Mutating a nanobody against a B3/B4 domain protein

The target is the B3/B4 tRNA-binding domain-containing protein of Desulfosporosinus nitroreducens: MLPQLESVVKGKKIPEGLPLVEAMFIAELQNMLLTAGHDLDQISLPLRFSVSTGQESYLTLSGREVTAVAGDLMFSDRQSVISSILRGPDRRTAITEGTSRVLYSAYAPPGVEQELTMKHLNDMEGYVRLFSKEAVTTVKKIYG

The starting nanobody, numbered sequentially rather than by an antibody scheme: EVQLVESGGGLVQAGGSLRLSCVASGIIFRLYYMAWYRQPPGNERDWVATIFRVPTMYADSVKGRFTVSRDNAKNTLYLQMNSLEPEDTATYYCWDQFLWIWGQGTLVTVSS

Predicted starting complex, target first:
């Protein structure tokens, strides 16, 4: 169990929120584009979007080992699935209080304008800088 | 394993009020990144409200009528619904955005 989880169970003071996660969630609500965030230092390149066959398993952030749903869209690194739309993000690459390099990936289904997708990325960038003025964006790209 | 259980749904007359509860059970509960959604009969699931560490955000259709609150000591998220309208009829779901888990839902029926 993560130390933050044990602190809540024991009644100890829990850490403040995770600004990198909060920035992503605010942007998701404004733009209605599902987004996953990952600690880039825990990722093993290359990254890949793919459609699940229904046979892929991974450990989610909530502590469950899950099997991805056949036909669902997944995001993977070299080691494993790191998120899927229906099952959520993995534990291995989770953003923590120690995360200094972050990867955000937005799921832009067919029919979503590229302008909205770019606005979403810009909004996330802006919200991250509200919490960390010195944050720097190194790559911002739309695929597809 | 964390589970979310909603309660407090039921039948209410238009103009009435209900308070929904979402109780977290399991290891850890972070009330900072939770949301309420609703699914009207035969329709898609719609966002209602999200509570963050600082702001609470609401869908335009419920602003001024619905209030989200939390009680960390009880691991409970609340949705106070006032001035209910027939269009508010739906199954209401609690969603933990951080852990990516849903509750089972609680049905609210608003009669005219």
């Amino acid at each position: 169990m993560l130390p933050q989880l044990e602190s809540v169970v024991k009644g100890k003071k829990i850490p403040e929120g995770l600004p990198l996660v909060e920035a992503m969630f605010i942007a998701e609500l404004q733009n209605m584009l599902l987004t996953a965030g990952h600690d880039l230092d825990q990722i093993s390149l290359p990254l890949r979007f793919s459609v699940s066959t229904g046979q892929e398993s991974y450990l989610t952030l909530s502590g469950r080992e899950v099997t991805a749903v056949a036909g669902d869209l997944m995001f993977s690194d070299r080691q494993s699935v790191i998120s899927s739309i229906l099952r959520g993000p993995d534990r291995r690459t989770a953003i923590t209080e120690g995360t200094s390099r972050v990867l955000y990936s937005a799921y832009a289904p067919p029919g979503v304008e590229q302008e909205l997708t770019m606005k979403h990325l810009n909004d996330m960038e802006g919200y991250v800088r509200l919490f960390s003025k010195e944050a720097v964006t190194t790559v911002k790209k739309i695929y597809g | 394993e964390v589970q979310l259980v909603e309660s407090g749904g039921g039948l209410v007359q238009a103009g009435g009020s209900l308070r929904l509860s979402c109780v977290a059970s399991g290891i850890i509960f972070r009330l900072y990144y939770m949301a309420w959604y609703r699914q009207p009969p035969g329709n898609e699931r719609d966002w209602v409200a999200t509570i963050f560490r600082v702001p609470t955000m609401y869908a335009d259709s419920v602003k001024g009528r619905f209030t989200v609150s939390r009680d960390n000591a009880k691991n409970t998220l609340y949705l106070q619904m006032n001035s209910l309208e027939p269009e508010d009829t739906a199954t209401y779901y609690c969603w933990d955005q951080f852990l990516w888990i849903w509750g089972q839902g609680t049905l609210v029926t608003v009669s005219s």

All structures and binding changes here are computed predictions, not laboratory measurements.

1. The starting nanobody, our first reference, receives R30Y, W100V and I101F. Binder R30 forms a salt bridge with target E97, and I101 grazes target S62. W100, in CDR3, packs against target L34 and R87–P89 and hydrogen-bonds to the I85 backbone. Predicted binding moves downward. The model cannot place this variant reliably; valine may be too small to replace tryptophan, though the lost salt bridge could also matter.

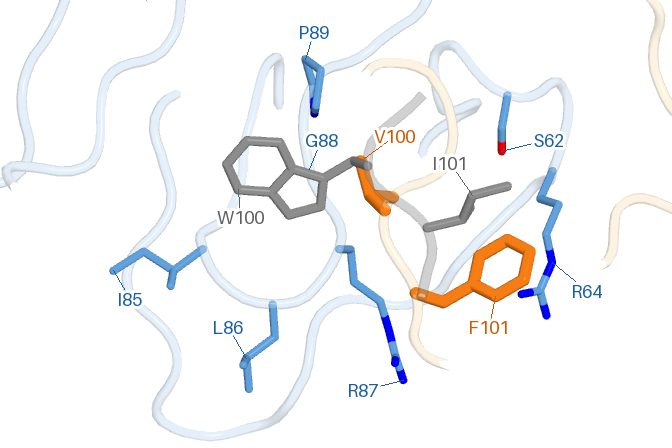
W100V and I101F on the reference pose near target S62, R64 and I85–P89, with old side chains gray, new ones orange and target residues blue. Here and below, any dashes link polar atoms that lie close in one sampled model; the text follows the consensus of the predictions, so the two can differ.

2. F52Y comes with W100S. F52, in CDR2, lies against target helix residues E22, F25, I26 and L29, while W100 holds the loop around target R87. The target is expected to find this design a looser partner. No dependable pose emerges. Serine offers little packing surface, so position 100 is again a suspect and F52Y cannot be judged separately.

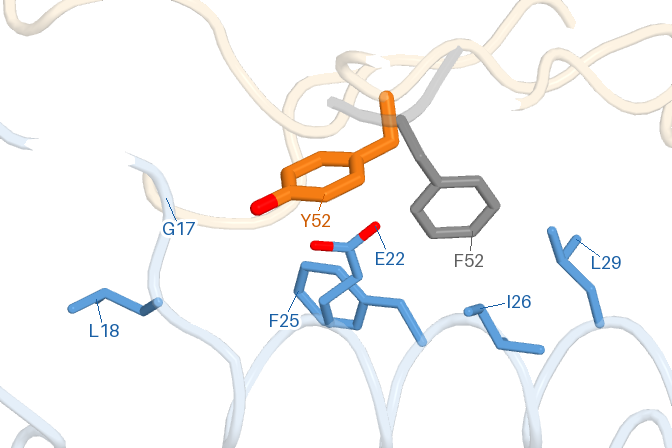
F52Y on the reference pose, beside target E22, F25, I26 and L29.

3. I27M, Y32F and Y33L all fall in CDR1. Only Y33 has steady contacts, packing on target E22 and F25 and hydrogen-bonding to the L18 backbone. In the prediction, this set underperforms the reference. Its placement is uncertain. Leucine has neither tyrosine's ring nor its hydroxyl, making Y33L a plausible cause.

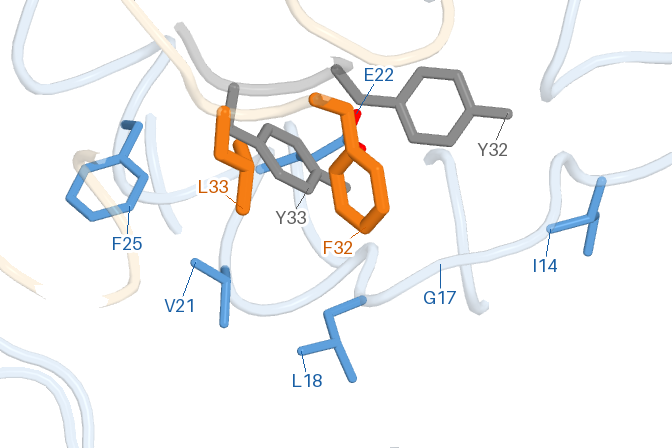
Y33L and Y32F with target L18, V21, E22 and F25.

4. Next are I27T, Y33D and F98P. Binder I27 makes no lasting contact, Y33 rests on the target helix, and F98 in CDR3 touches target L18, V21 and L61. Modelled binding falls, and there is no trustworthy pose to inspect. Two aromatic rings are gone; aspartate might also repel target E22, and proline might distort CDR3.

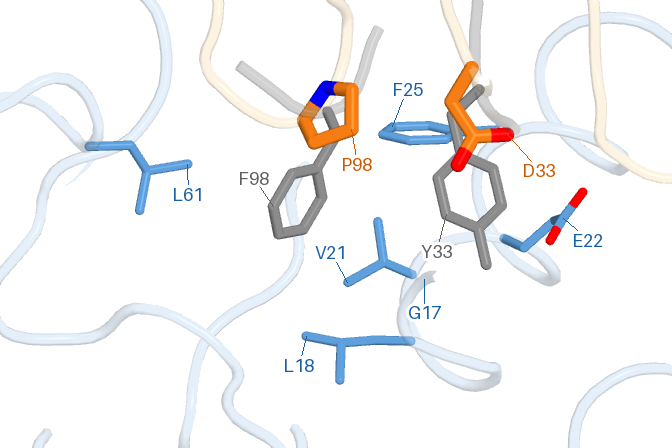
Y33D and F98P with target L18, V21, E22, F25 and L61.

5. This design combines P55I in CDR2 with Q97H and F98Y in CDR3. P55 brushes target E22, Q97 packs on target F25 and hydrogen-bonds to E28, and F98 covers target L18, V21 and L61. The target is predicted to find it a much tighter partner, and it becomes the reference. The pose shifts: H97 keeps glutamine's contacts, Y98 trades target L18 for F25, and I55 has no steady partner. Binder E1, V2 and Y32 gain contacts with target G63, the S62 backbone and V21, respectively. Binder Y33 lets go of target L18 and E22, and W47 of target L29. The new seating may explain the gain, but no single mutation can claim it.

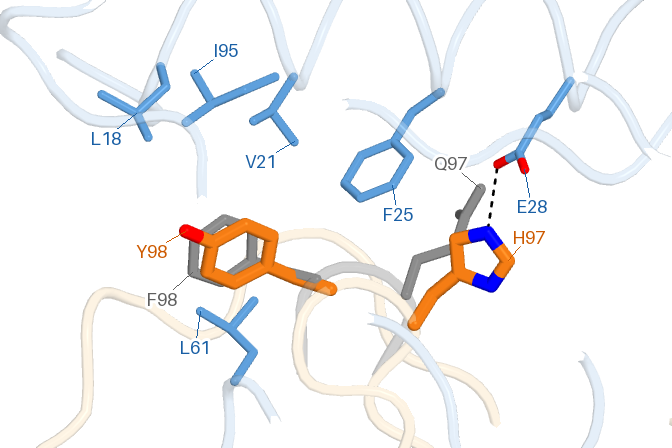
F98Y and Q97H with target V21, F25, E28 and L61.

6. Y98N, L99N and I101L alter CDR3. Y98 touches target V21, F25 and L61, L99 touches target L61 and S62, and I101 touches target S62. The computed standing is far below the reference. N98 retains only target F25, and N99 scarcely reaches its partners, although L101 adds target R64. Small polar amides probably cover this largely hydrophobic patch poorly.

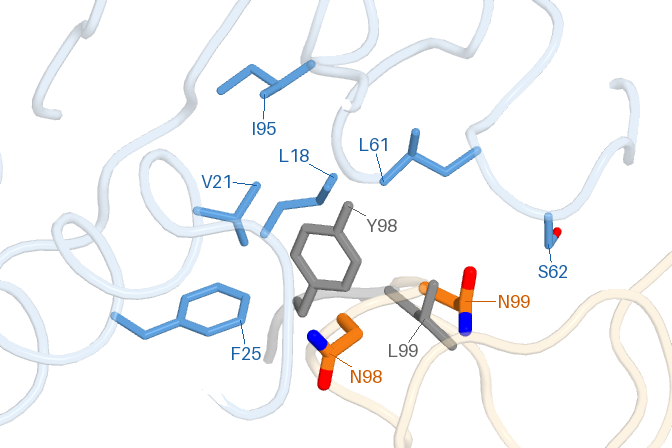
Y98N and L99N with target V21, F25, L61 and S62.

7. F29Y and Y32H change CDR1, where F29 packs on target L18 and Y32 on target G17, V21 and F25. Per the model, binding moves neither up nor down, so the reference stays. H32 loses steady contact, while Y29 packs on target G17 and E22 and hydrogen-bonds to E22 and the L18 backbone. Gains and losses may cancel.

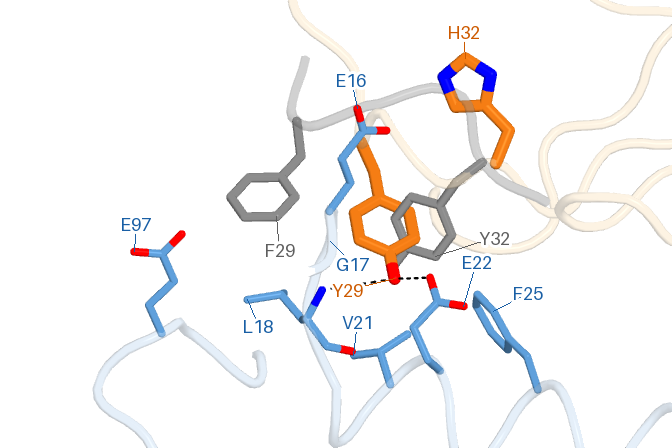
Y32H and F29Y with target G17, L18, V21, E22 and F25.

8. Y32F is paired with R53V. Binder Y32 lies on target G17, V21 and F25; R53, in CDR2, packs on target E16 and E22 and forms a salt bridge with the latter. The target should, by prediction, find an essentially unchanged partner. F32 keeps the ring's contacts and adds target E22, V53 meets target V8, and binder N72 hydrogen-bonds to target E16. The salt bridge appears replaceable here.

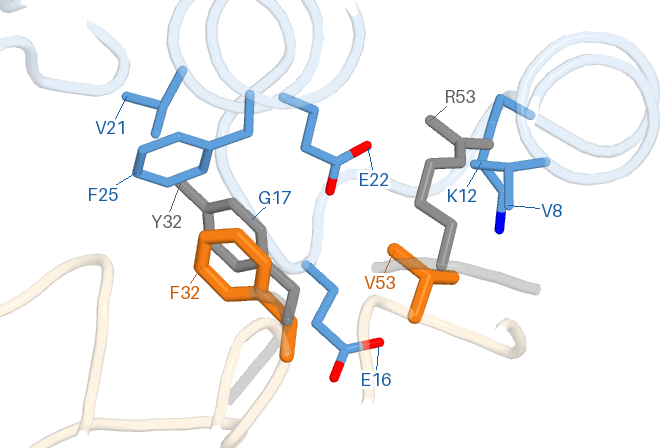
Y32F and R53V with target V8, E16, V21, E22 and F25.

9. F29W, Y32F and Y98H exchange three rings. Binder F29 touches target L18; Y32 and Y98 share target V21 and F25, and reach G17 and L61 respectively. This set roughly matches the reference in predicted binding. W29 has no steady contact, F32 packs on target E22 and F25, and H98 keeps all three of tyrosine's partners. A flat ring may matter more at 98 than its exact identity.

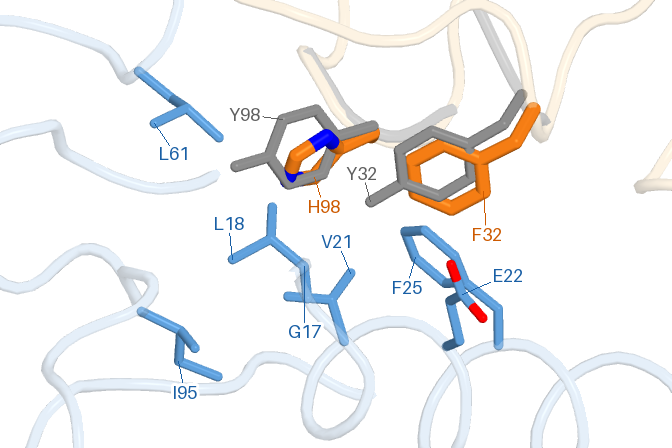
Y98H and Y32F with target V21, E22, F25 and L61.

10. Y33N and H97F replace two binder residues that pack on target F25; H97 also hydrogen-bonds to target E28. Computed binding drops sharply, and the model finds no convincing placement. Asparagine removes a ring and phenylalanine cannot donate that hydrogen bond, so either could be responsible.

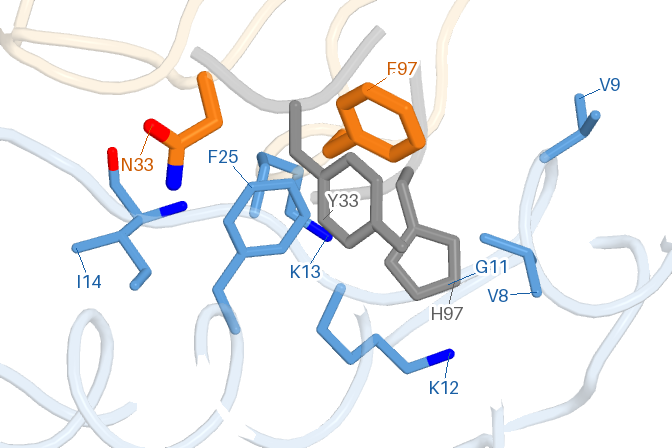
H97F and Y33N with target V8, K13, I14 and F25.

11. Now come F29Y, R30P and T56L. Binder F29 touches target L18, R30 touches target E16, and T56 in CDR2 has no steady partner. The target is expected to find this about as good a partner as the reference. None of the new residues makes lasting contact, and binder Y32 loses target V21. These CDR1 contacts seem to contribute little.

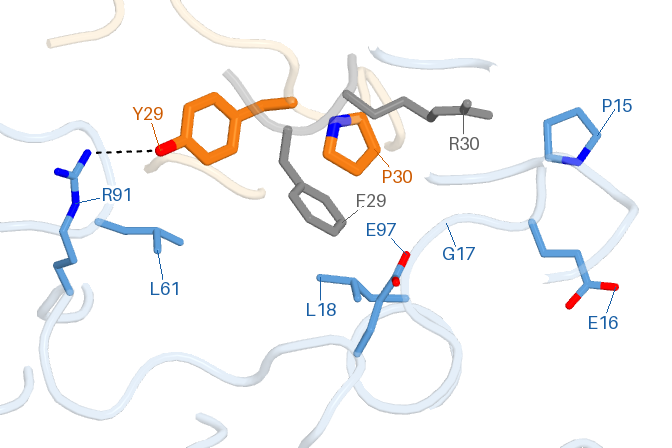
F29Y and R30P with target E16, G17 and L18.

12. R53K, L99N and W100D go in together. Binder R53 pairs with target E22, L99 packs on target L61 and S62, and W100 on target L34 and R87–P89. The prediction puts this set far behind the reference, without a reliable pose. Lysine preserves the charge, so the two small polar replacements in CDR3 are the likelier cause.

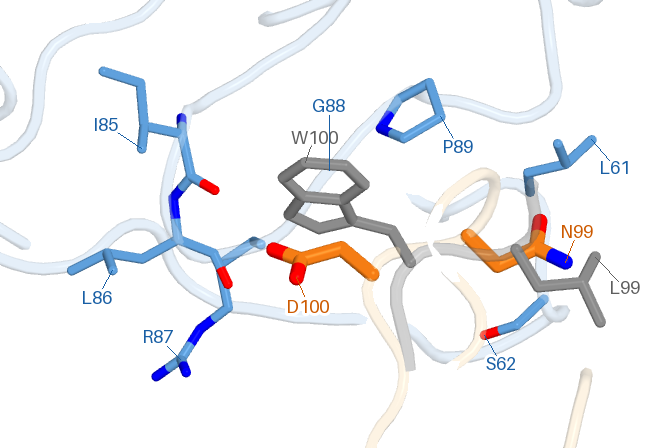
W100D and L99N on the reference pose, beside target L61, S62 and I85–P89.

13. The mutations are R30S, R53G and W100F. Both binder arginines touch target E16, R53 also pairs with target E22, and W100 packs on target L34 and R87–P89 while hydrogen-bonding to the I85 backbone. Predicted binding declines. S30 and G53 make no steady contact; F100 packs along target I85–P89 but loses L34 and the hydrogen bond. Removing both arginines near acidic residues may be costly, though W100F could contribute.

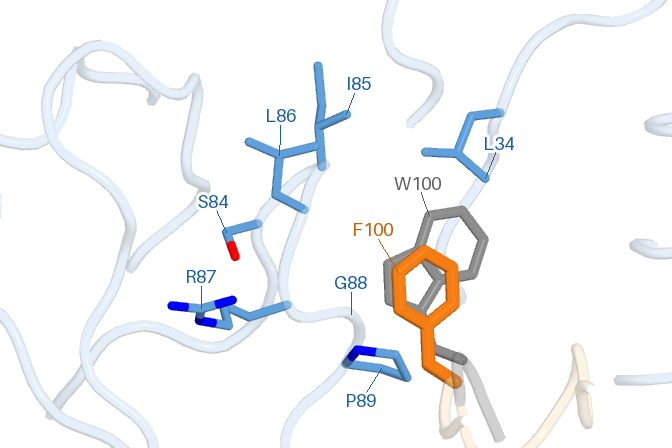
W100F with target L34 and I85–P89.

14. R30E, Y32M and W100L follow. Binder R30 touches target E16, Y32 touches target G17, V21 and F25, and W100 sits against target L34 and I85–P89. The target is predicted to find a far looser partner. The pose cannot be trusted. Glutamate could repel target E16, and leucine, though hydrophobic, lacks the broad face of a ring.

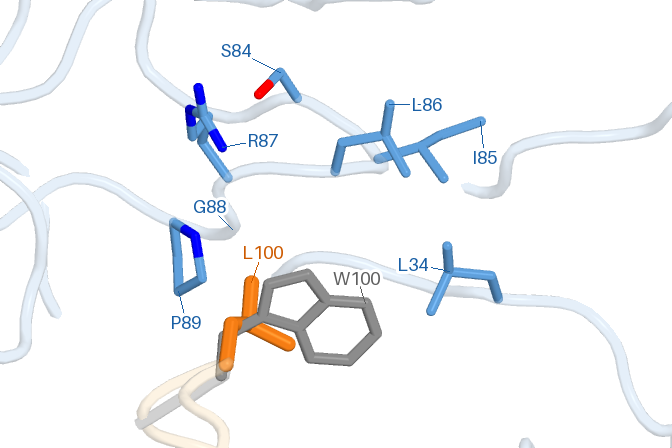
W100L on the reference pose, beside target L34 and I85–P89.

15. L99Y and W100F change neighbors in CDR3. L99 packs on target L61 and S62, and W100 on target L34 and R87–P89, with its hydrogen bond to the I85 backbone. This pair outperforms the reference in the model and becomes the new reference. Y99 keeps leucine's partners, and F100 packs on target L34 and all of I85–P89. Binder R30 gains target G17, while I101 leaves target S62. Close aromatic packing apparently outweighs the lost hydrogen bond. W100F also appeared in design 13, so its value may depend on the accompanying mutations.

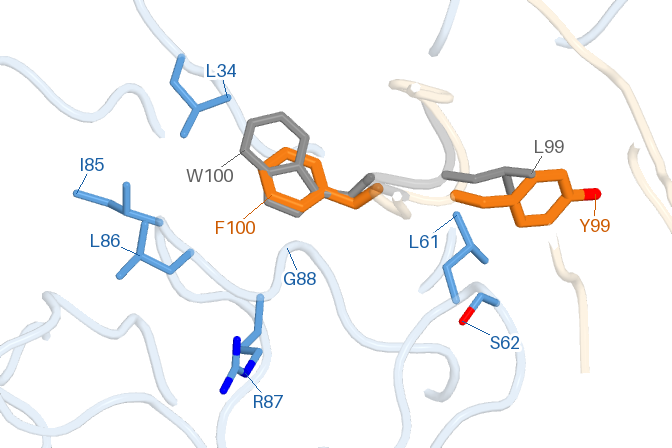
W100F and L99Y with target L34, L61, S62 and I85–G88.

16. F52L and M57I alter CDR2, where F52 packs on target F25 and I26, and M57 on target L2 and L29. Modelled binding goes down. L52 keeps both partners and adds target L29, but I57 only skims L29 and misses L2. Binder R30 also loses target E16 and G17. The shorter, branched isoleucine may lack methionine's reach, though the loss of the ring at 52 could matter too.

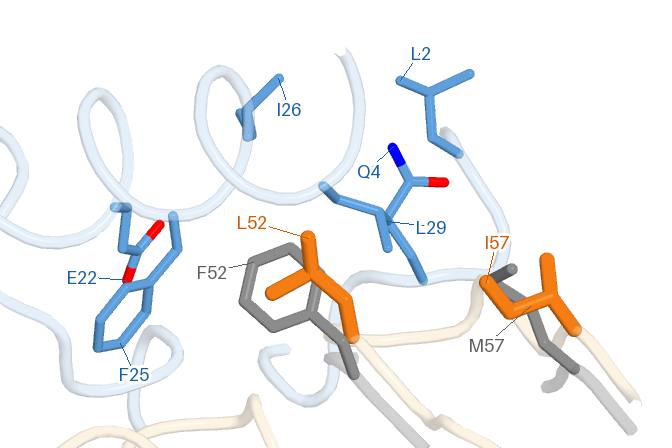
F52L and M57I with target L2, F25, I26 and L29.

The best design overall is design 15, carrying P55I, Q97H, F98Y, L99Y and W100F: EVQLVESGGGLVQAGGSLRLSCVASGIIFRLYYMAWYRQPPGNERDWVATIFRVITMYADSVKGRFTVSRDNAKNTLYLQMNSLEPEDTATYYCWDHYYFIWGQGTLVTVSS

Its predicted binding is far better than the starting nanobody's, and the modelled interface is moderately confident.

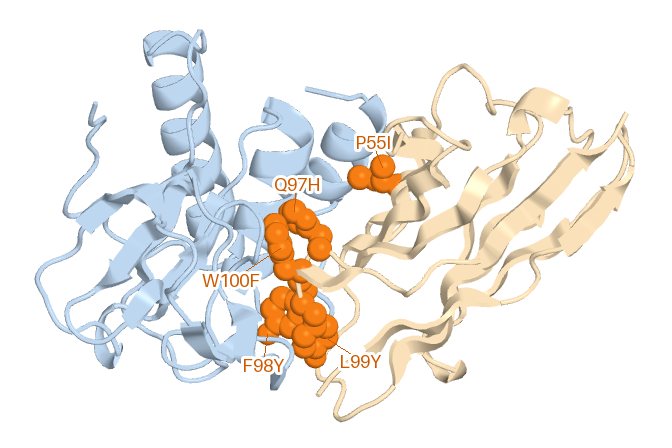
The final complex, with the target pale blue, the binder pale orange and side chains that differ from the start as orange spheres.

The predictions favor an aromatic CDR3: a ring at binder position 100 against target L34 and I85–P89, tyrosine at 99 against L61 and S62, and tyrosine or histidine at 98 over V21, F25 and L61. At 97 they favor histidine, which both packs on target F25 and hydrogen-bonds to E28.

Binder Y33 and F52 also meet target F25 and look worth keeping, as does M57 against target L2 and L29. In the final model, binder I55 packs on target Q4, L5 and V8, while E1 and V2 hold target S62–R64. Binder positions 29, 30, 32 and 53 appear more forgiving.

The predictions disfavor non-aromatic residues at 33, 98 and 100, asparagine at 99, and possibly losing R30 and R53 together. Each was tested only alongside other mutations, so these remain inferences.